Designing an antibody against a VapC45 PIN-like domain protein

The target is the VapC45 PIN-like domain-containing protein from Hyphomicrobiales: MKLLVDHNLSPAIARALQPLYPDHTFQALKDRFPPDTSDVDWMTELDRESGWAVLTKDLRIQSRPHERLALDRSKIVFFFLEGAWRKYSVPEAAARLIRLVPLMAKTVDIADRGRFALPINAGSKLRPHRD

The starting antibody Fv, numbered sequentially along each chain: VH: QVQLTESGPGLVAPSQSLSITCTVSGFSLTEYTIHWVRQPPGKGLEWLVVIFGKGATYYNSALKSRLSISKDNSKSQVFLKMNSLQTDDTAMYYCARPGTLDYWGQGTTLTVSS VL: DIELTQSPATLSVTPGDSVSLSCRASQSVGQLLHWYQQKSHESPRLLIKYASTLMSGIPSRFSGSGSGTDFTLSINSVETEDFGMYFCQQSKTQPLTFGGGTKLEIK

Co-folded model of the target and the binder:
């Protein structure tokens, strides 16, 4: 699995996960793209590379009609950190994500796109992300 | 056909400034990112800068004070400018297109000599 | 910056030999390691992306393996057109960086 950690999450999350899962890739968006990179630009680049997933709290592109088409056409799996996730400290979020990497990797293996709410607990199922 | 072609002055004196042009065909600069990479004679490759479809840029921090990148989407041209040229800026200069730098121009030689 | 160390610096072989070229990263790059060939007086050519994905039009005698910090480019039964320079490149973190190269030359 290749997972991009969106700019609305700490780069430390990607850096903490990487040593624990050497056969996966965890990349902070901030480590790859300059701060003024549009969502359309980085999503278009990921879509051309194939096999990328994105971990994010939210995507502003979802509310922008002209850019929404790029999102809808992309072959990218999105994992959203909703509800209680938004209140966790970076260490607590990272600790929970360590246990969820297998679920995310399995989802990327069987789906080429989709928007999912990531569960708090590793034994729980993914749910569709609500706009 | 995807093509990239670099053009530049060839020979420039130290302390001067230059502009190198990358002309592209077969794709739109509004949709694709362009990188600049240089290679000193007999040496390895050094990444310089990237410009994105909507104009965001990222510079190699070692060279940022002397580099600027711009483009003209309607002319399908990307411009690399370098100030305060020194003899160690002598290199082949390439423009390249991602996914992973899979399309390269043939390069243009810059020689910085008095 | 992520430093990439390639070894050996030079590899002298006879056509038909099988060879392996090494690239070691100073920190983990996951799978974000790419291999290029550069022949004399030519531009670099992308051979392998993401450690192991062979680019379209590249002969199947080329393969890549590894993840994290240790990567290998393998050439089974070297052909005369394979002689030249080989570079690895990482795209995990800007600035993008290249290895110093391995020269593959005829014995």
């Amino acid at each position: 699995m290749k997972l991009l950690v969106d700019h609305n999450l700490s780069p430390a999350i990607a850096r903490a996960l990487q040593p624990l899962y050497p056969d996966h890739t965890f990349q902070a968006l901030k480590d790859r793209f300059p701060p003024d990179t549009s969502d359309v630009d980085w999503m278009t680049e990921l879509d051309r590379e194939s096999g990328w997933a994105v971990l994010t709290k939210d995507l502003r592109i979802q509310s922008r009609p002209h850019e929404r088409l790029a999102l809808d056409r992309s072959k990218i799996v999105f994992f959203f950190l909703e509800g209680a996730w938004r209140k966790y400290s970076v260490p607590e979020a990272a600790a929970r994500l360590i246990r969820l990497v297998p679920l995310m990797a399995k989802t990327v293996d069987i789906a080429d796109r989709g928007r999912f709410a990531l569960p708090i607990n590793a034994g729980s199922k993914l749910r569709p992300h609500r706009d | 056909q995807v093509q990239l072609t670099e053009s530049g002055p060839g020979l420039v004196a130290p302390s001067q400034s230059l502009s190198i042009t990358c002309t592209v065909s077969g794709f739109s600069l509004t949709e694709y990112t362009i990188h600049w990479v240089r290679q000193p004679p007999g040496k390895g490759l050094e990444w310089l800068v990237v410009i994105f479809g909507k104009g965001a840029t990222y510079y190699n921090s070692a060279l940022k004070s002397r580099l600027s990148i711009s483009k003209d989407n309607s002319k399908s041209q990307v411009f690399l400018k370098m100030n305060s040229l020194q003899t160690d800026d002598t290199a082949m200069y390439y423009c390249a297109r991602p996914g992973t730098l899979d399309y390269w121009g043939q390069g243009t030689t810059l020689t910085v000599s008095s | 910056d992520i430093e990439l160390t390639q070894s050996p610096a030079t590899l002298s072989v006879t056509p038909g030999d099988s060879v392996s070229l090494s690239c070691r990263a100073s920190q983990s790059v996951g799978q974000l390691l790419h291999w290029y060939q550069q022949k004399s007086h030519e531009s670099p050519r992308l051979l392998i992306k993401y450690a192991s994905t062979l680019m379209s039009g590249i002969p199947s005698r080329f393969s890549g393996s590894g993840s994290g910090t240790d990567f290998t480019l393998s050439i089974n039964s070297v052909e005369t057109e394979d002689f030249g320079m080989y570079f690895c490149q990482q795209s995990k973190t800007q600035p993008l960086t290249f290895g110093g190269g391995t020269k593959l030359e005829i014995k």

All structures and outcomes here are computed predictions, not experimental measurements.

Step 1. Heavy Ala56 in CDR-H2 rests against target Asp36, and light Gln31 in CDR-L1 hydrogen-bonds to target Asp23 and Thr25. What does heavy A56L / light Q31K do?

Result: Predicted affinity falls sharply, with no reliable binding pose. Leucine may crowd Asp36, or lysine may forfeit useful hydrogen bonds, but the pair cannot be separated. The starting antibody remains the working design.

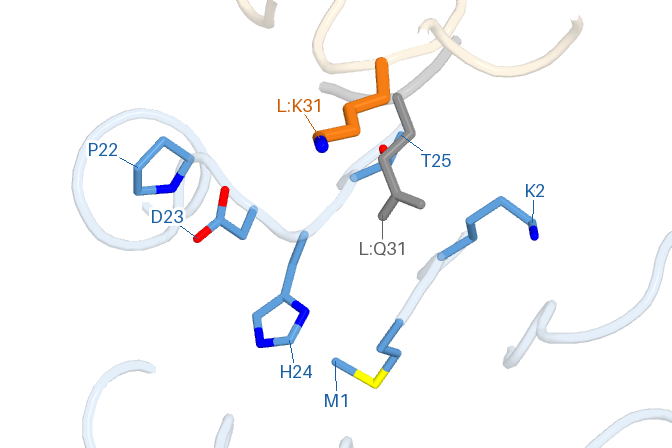
Light Q31K near target Asp23 and Thr25, with the old side chain gray, the new one orange and target residues blue. Throughout, dashed lines are the polar contacts of just the one model drawn; the text goes by what most predictions agree on, which may be fewer bonds.

Step 2. Heavy Tyr32 in CDR-H1 lies against target Arg48, while light Leu32 in CDR-L1 covers target Thr25, Gln27 and Trp52. How does heavy Y32T / light L32N fare?

Result: It ranks far lower, cannot be placed with confidence and is dropped. Both swaps put a small polar side chain where a more hydrophobic one packed, so lost packing is a plausible cause.

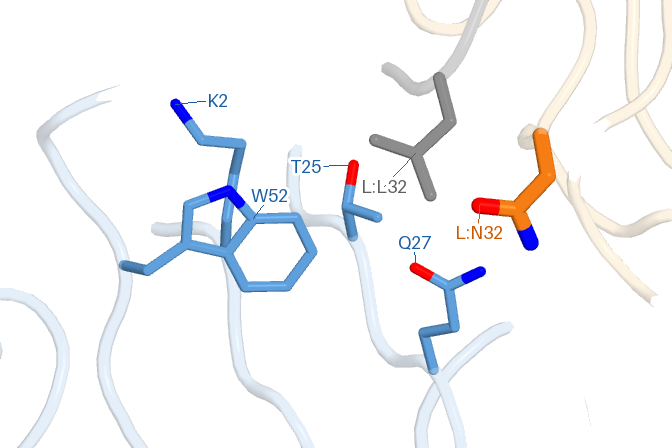
Light L32N beside target Thr25, Gln27 and Trp52.

Step 3. Light Thr93 in CDR-L3 only grazes target Gln27 and Asp31. What happens with light L32N / T93S, which also replaces the leucine over Thr25, Gln27 and Trp52?

Result: This variant is predicted to bind much worse, again without a dependable pose, and is discarded. Suspicion falls on the shared L32N, perhaps too short and polar for this patch, though it is never tested alone.

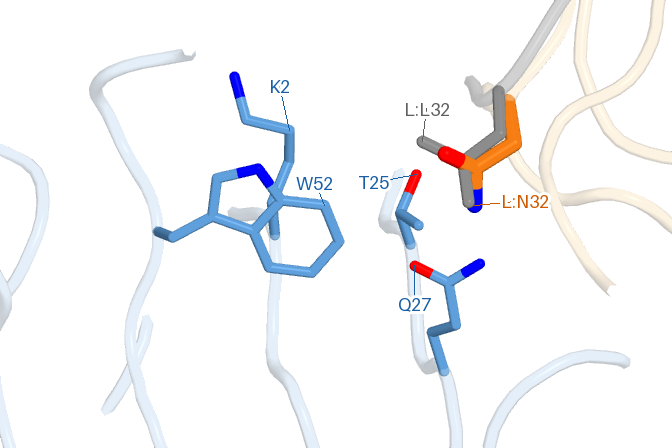
Light L32N with target Lys2, Thr25, Gln27 and Trp52.

Step 4. Heavy Tyr58 in CDR-H2 packs against target Pro34, light Gln31 bonds to target Asp23 and Thr25, and light Gln94 in CDR-L3 holds the backbone of target Asp31 and Arg32. What about heavy Y58H / light Q31N / light Q94T?

Result: Predicted affinity is about unchanged, and the working design stays. Heavy His58 still meets Pro34, light Asn31 keeps Thr25, and light Thr94 keeps the backbone pairing with Asp31. Hydrogen bonds to Asp23 are lost, but these conservative swaps seem to preserve the essentials.

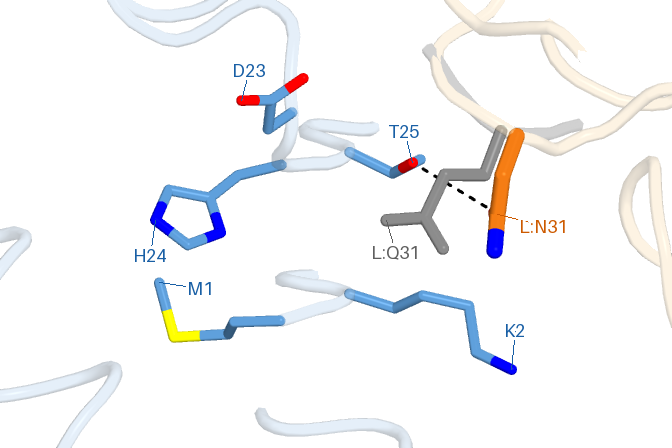
Light Q31N near target Asp23, His24 and Thr25.

Step 5. Heavy Thr33 in CDR-H1 brushes target Glu45, heavy Thr57 brushes target Pro34, and heavy Tyr58 packs against that proline. What follows from heavy T33E / T57S / Y58V?

Result: The trio is predicted to weaken binding greatly, yields no convincing pose and is set aside. The new glutamate may repel Glu45, and valine lacks a ring to lay against Pro34.

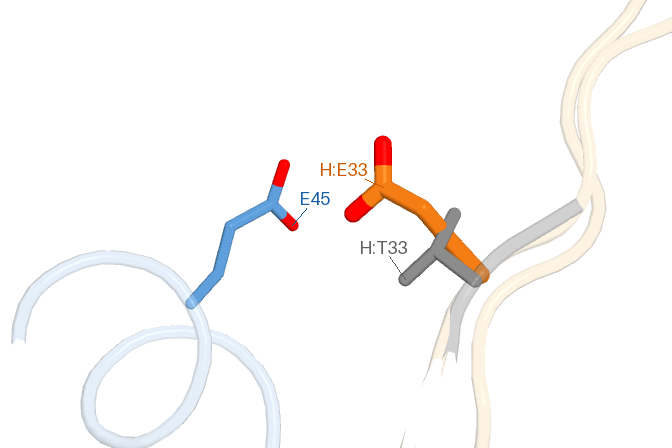
Heavy T33E by target Glu45, laid onto the working design's pose.

Step 6. Heavy Phe52 in CDR-H2 nestles against target Phe33 and Pro34, and light Thr93 lightly touches target Gln27 and Asp31. How does heavy F52E / light T93P compare?

Result: Predicted affinity drops steeply, no pose is trustworthy, and neither swap is kept. Glutamate probably suits this hydrophobic spot poorly, especially with target Asp41 and Glu45 nearby. Proline could also distort CDR-L3.

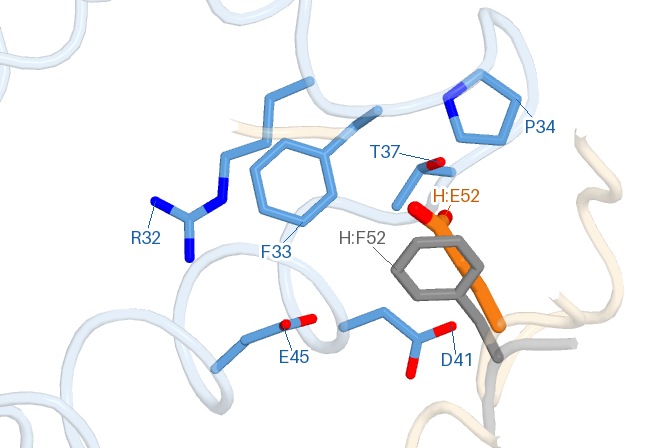
Heavy F52E among target Phe33, Pro34, Asp41 and Glu45, laid onto the working design's pose.

Step 7. Heavy Phe52 contacts target Phe33 and Pro34, and heavy Thr57 skims Pro34. What is the effect of heavy F52Y / T57G?

Result: The variant ranks far lower, with its placement unresolved, and is rejected. There may be no room for tyrosine's hydroxyl, or glycine may loosen CDR-H2.

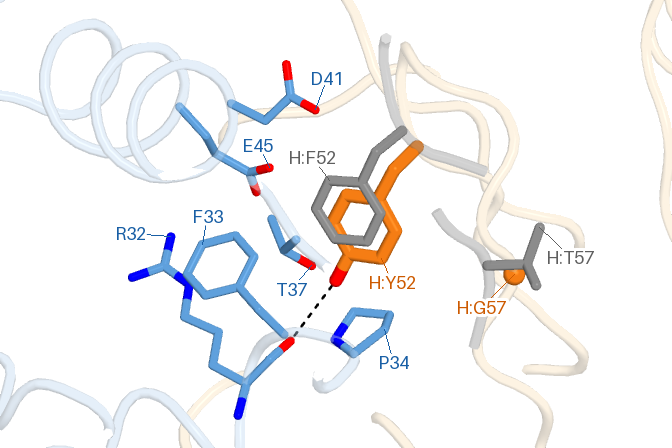
Heavy F52Y / T57G with target Phe33, Pro34, Thr37 and Asp41.

Step 8. Light Leu32 covers target Thr25, Gln27 and Trp52, while light Lys92 in CDR-L3 hydrogen-bonds to target Gln18, Phe26 and Gln27. What does light L32Q / K92Y bring?

Result: It is predicted to bind better and becomes the working design. Light Gln32 hydrogen-bonds to Thr25 while still packing against it and Trp52. Light Tyr92 retains the bonds to Phe26 and Gln27 and lays its ring across Gln18 and the Thr25–Gln27 strand. Light Ser28 picks up a bond to Gln18, although light Gln31 loses one to Thr25. Broader packing with continued hydrogen bonding probably explains the pair's gain.

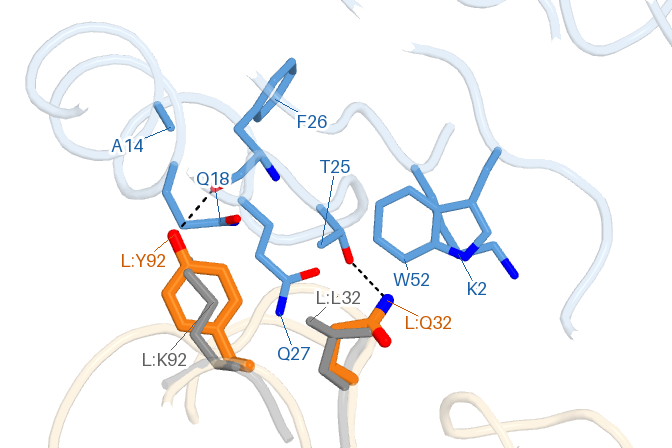
Light L32Q / K92Y with target Gln18, Thr25, Phe26, Gln27 and Trp52.

Step 9. Light Gln31 now touches target Asp23 and bonds through its backbone to target Thr25, and light Thr93 sits at the fringe of target Gln27 and Asp31. How does light Q31Y / T93H perform?

Result: Predicted binding is far weaker, no credible pose emerges, and the swaps are dropped. Either new ring may be too bulky for its site.

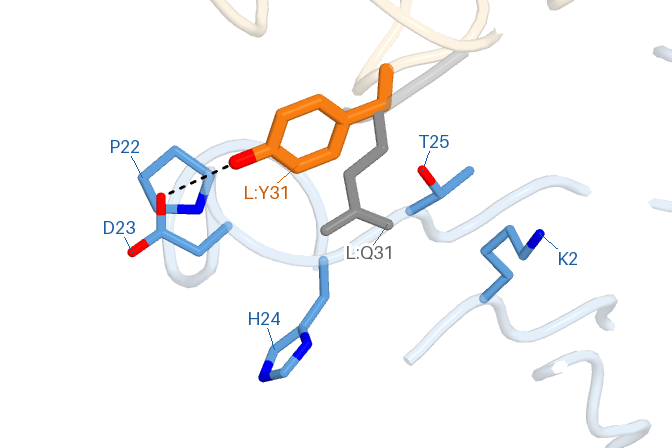
Light Q31Y near target Pro22, Asp23 and Thr25.

Step 10. In CDR-H2, heavy Gly53 scarcely reaches target Asp41, and heavy Thr57 scarcely reaches target Pro34. What comes of heavy G53A / T57V?

Result: It ranks about level with the working design, which stays. Both contacts remain marginal, so these modest swaps probably give the target little new to engage.

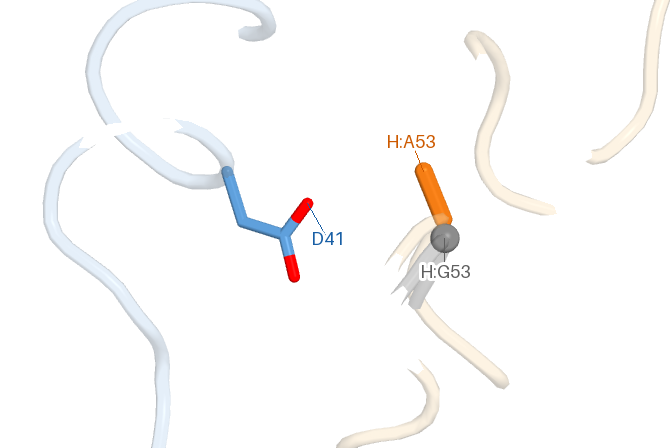
Heavy G53A beside target Asp41.

Step 11. Light Val29 in CDR-L1 grazes target Thr25, and light Thr93 grazes target Gln27 and Asp31. What does light V29L / T93S do?

Result: Predicted affinity rises, and both swaps are carried forward. The new residues touch the target only faintly. Light Gln32 gains packing against Gln27, while light Gln31 and Tyr92 lose some against Asp23 and Thr25, respectively. The contacts offer no clear explanation. Since T93S is tolerated here, L32N looks the likelier problem in step 3.

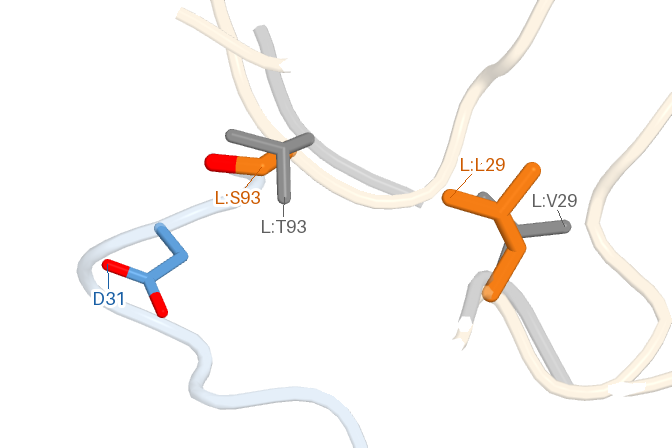
Light V29L / T93S, with target Asp31 drawn.

Step 12. Heavy Gly55 in CDR-H2 and Pro98 in CDR-H3 have no consistent target contact, and light Gln31 bonds to target Thr25 through its backbone. How does heavy G55K / heavy P98D / light Q31K fare?

Result: The combination is predicted to strengthen binding and becomes the working design. Light Lys31 keeps the backbone bond, light Gln94 gains packing against target Phe33, and heavy Lys55 makes no lasting contact. Heavy Asp98 sits near target Glu45, a like-charge pairing expected to be unfavorable, so the contacts do not readily explain the gain. Q31K's acceptance points toward A56L in step 1, though the background has changed.

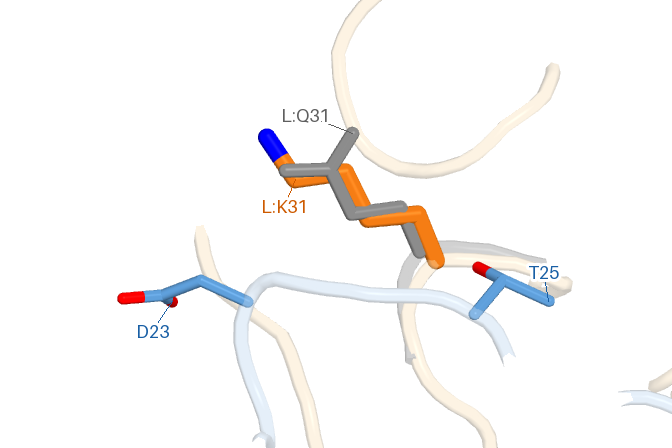
Light Q31K with target Asp23 and Thr25.

Step 13. Heavy Thr30 in CDR-H1 and heavy Gly53 both skim target Asp41, while light Gln32 packs against target Thr25 and now hydrogen-bonds to target Gln27. What about heavy T30H / heavy G53N / light Q32L?

Result: It ranks far lower and is not kept. Light Leu32 packs but cannot make that hydrogen bond, heavy His30 has no stable contact, and heavy Asn53 stays marginal. Heavy Phe52 loses target Thr37 and Asp41, and light Gln94 loses target Phe33, suggesting a looser fit across both chains.

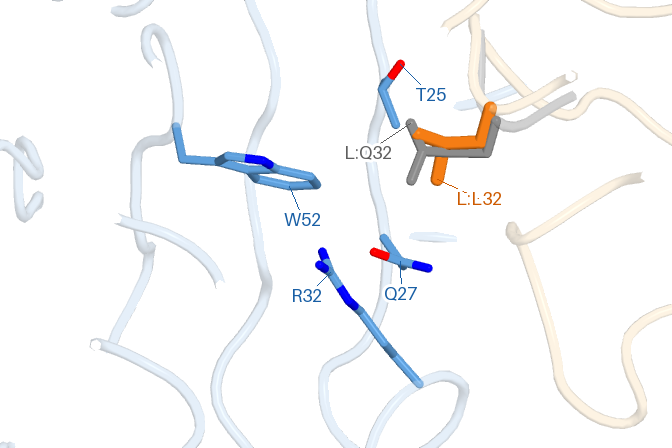
Light Q32L near target Thr25, Gln27 and Trp52.

Step 14. Heavy Phe52 now fits among target Phe33, Pro34, Thr37, Asp41 and Glu45, and light Ser93 rests against target Asp31. What happens with heavy F52Y / light S93D?

Result: The pair is predicted to bind much worse, has no reliable pose and is discarded. As in step 7, the hydroxyl may not fit, and the new aspartate may also repel Asp31.

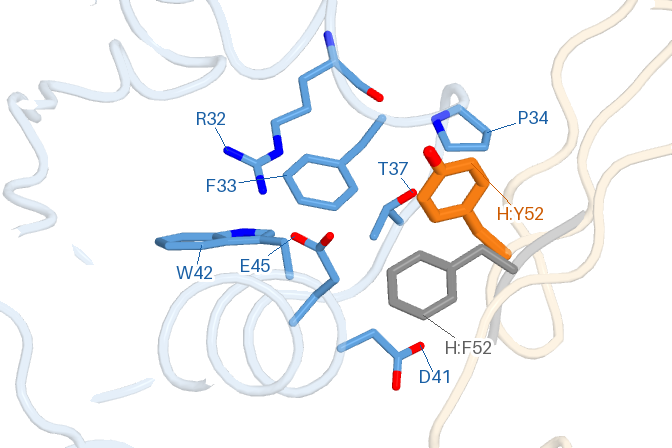
Heavy F52Y among target Phe33, Pro34, Thr37, Asp41 and Glu45, laid onto the working design's pose.

Step 15. Heavy Lys54 in CDR-H2 now only brushes target Asp41, and light Tyr50 in CDR-L2 packs against target Glu49. How does heavy K54R / light Y50K compare?

Result: Predicted affinity falls, and the working design stands. Heavy Arg54 packs against target Ser38 and Asp41, bonding to the latter through its backbone, and light Lys50 forms a salt bridge with Glu49. These gains may not repay the loss of the tyrosine ring and of light Gln94's contact with target Phe33.

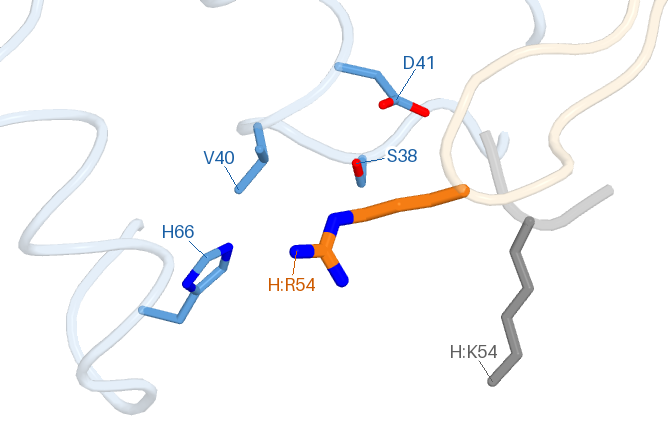
Heavy K54R near target Ser38 and Asp41.

The best design comes from step 12 and is predicted to bind far better than the start, with a confident pose. It carries heavy G55K / P98D and light V29L / Q31K / L32Q / K92Y / T93S: VH: QVQLTESGPGLVAPSQSLSITCTVSGFSLTEYTIHWVRQPPGKGLEWLVVIFGKKATYYNSALKSRLSISKDNSKSQVFLKMNSLQTDDTAMYYCARDGTLDYWGQGTTLTVSS VL: DIELTQSPATLSVTPGDSVSLSCRASQSLGKQLHWYQQKSHESPRLLIKYASTLMSGIPSRFSGSGSGTDFTLSINSVETEDFGMYFCQQSYSQPLTFGGGTKLEIK

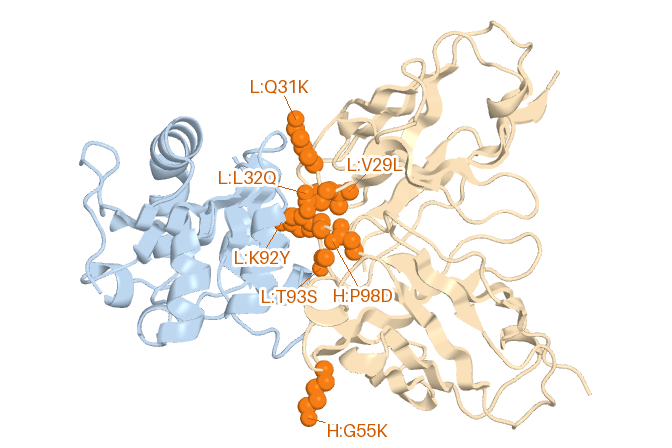
The final complex, with the target pale blue, the binder pale orange and side chains that differ from the start as orange spheres.

The predictions favor a light chain that combines packing with hydrogen bonds along the target's Thr25–Gln27 strand. Glutamine at light 32 and tyrosine at light 92 do this together, with light Ser28 holding target Gln18 and light Ser67 and Gly68 holding target Pro22. Light 31 and 94 bond through their backbones and accept some variation, while a small, neutral serine suits light 93.

Elsewhere, the models favor rings: heavy Phe52 against target Phe33 and Pro34, tyrosine or histidine at heavy 58 against Pro34, heavy Tyr32 against target Arg48, and light Tyr50 against target Glu49. They argue against replacing heavy Phe52, even with tyrosine, and against asparagine at light 32, bulk at heavy 56, and acids at heavy 33 or light 93. Every swap came in company, so these preferences remain inferences.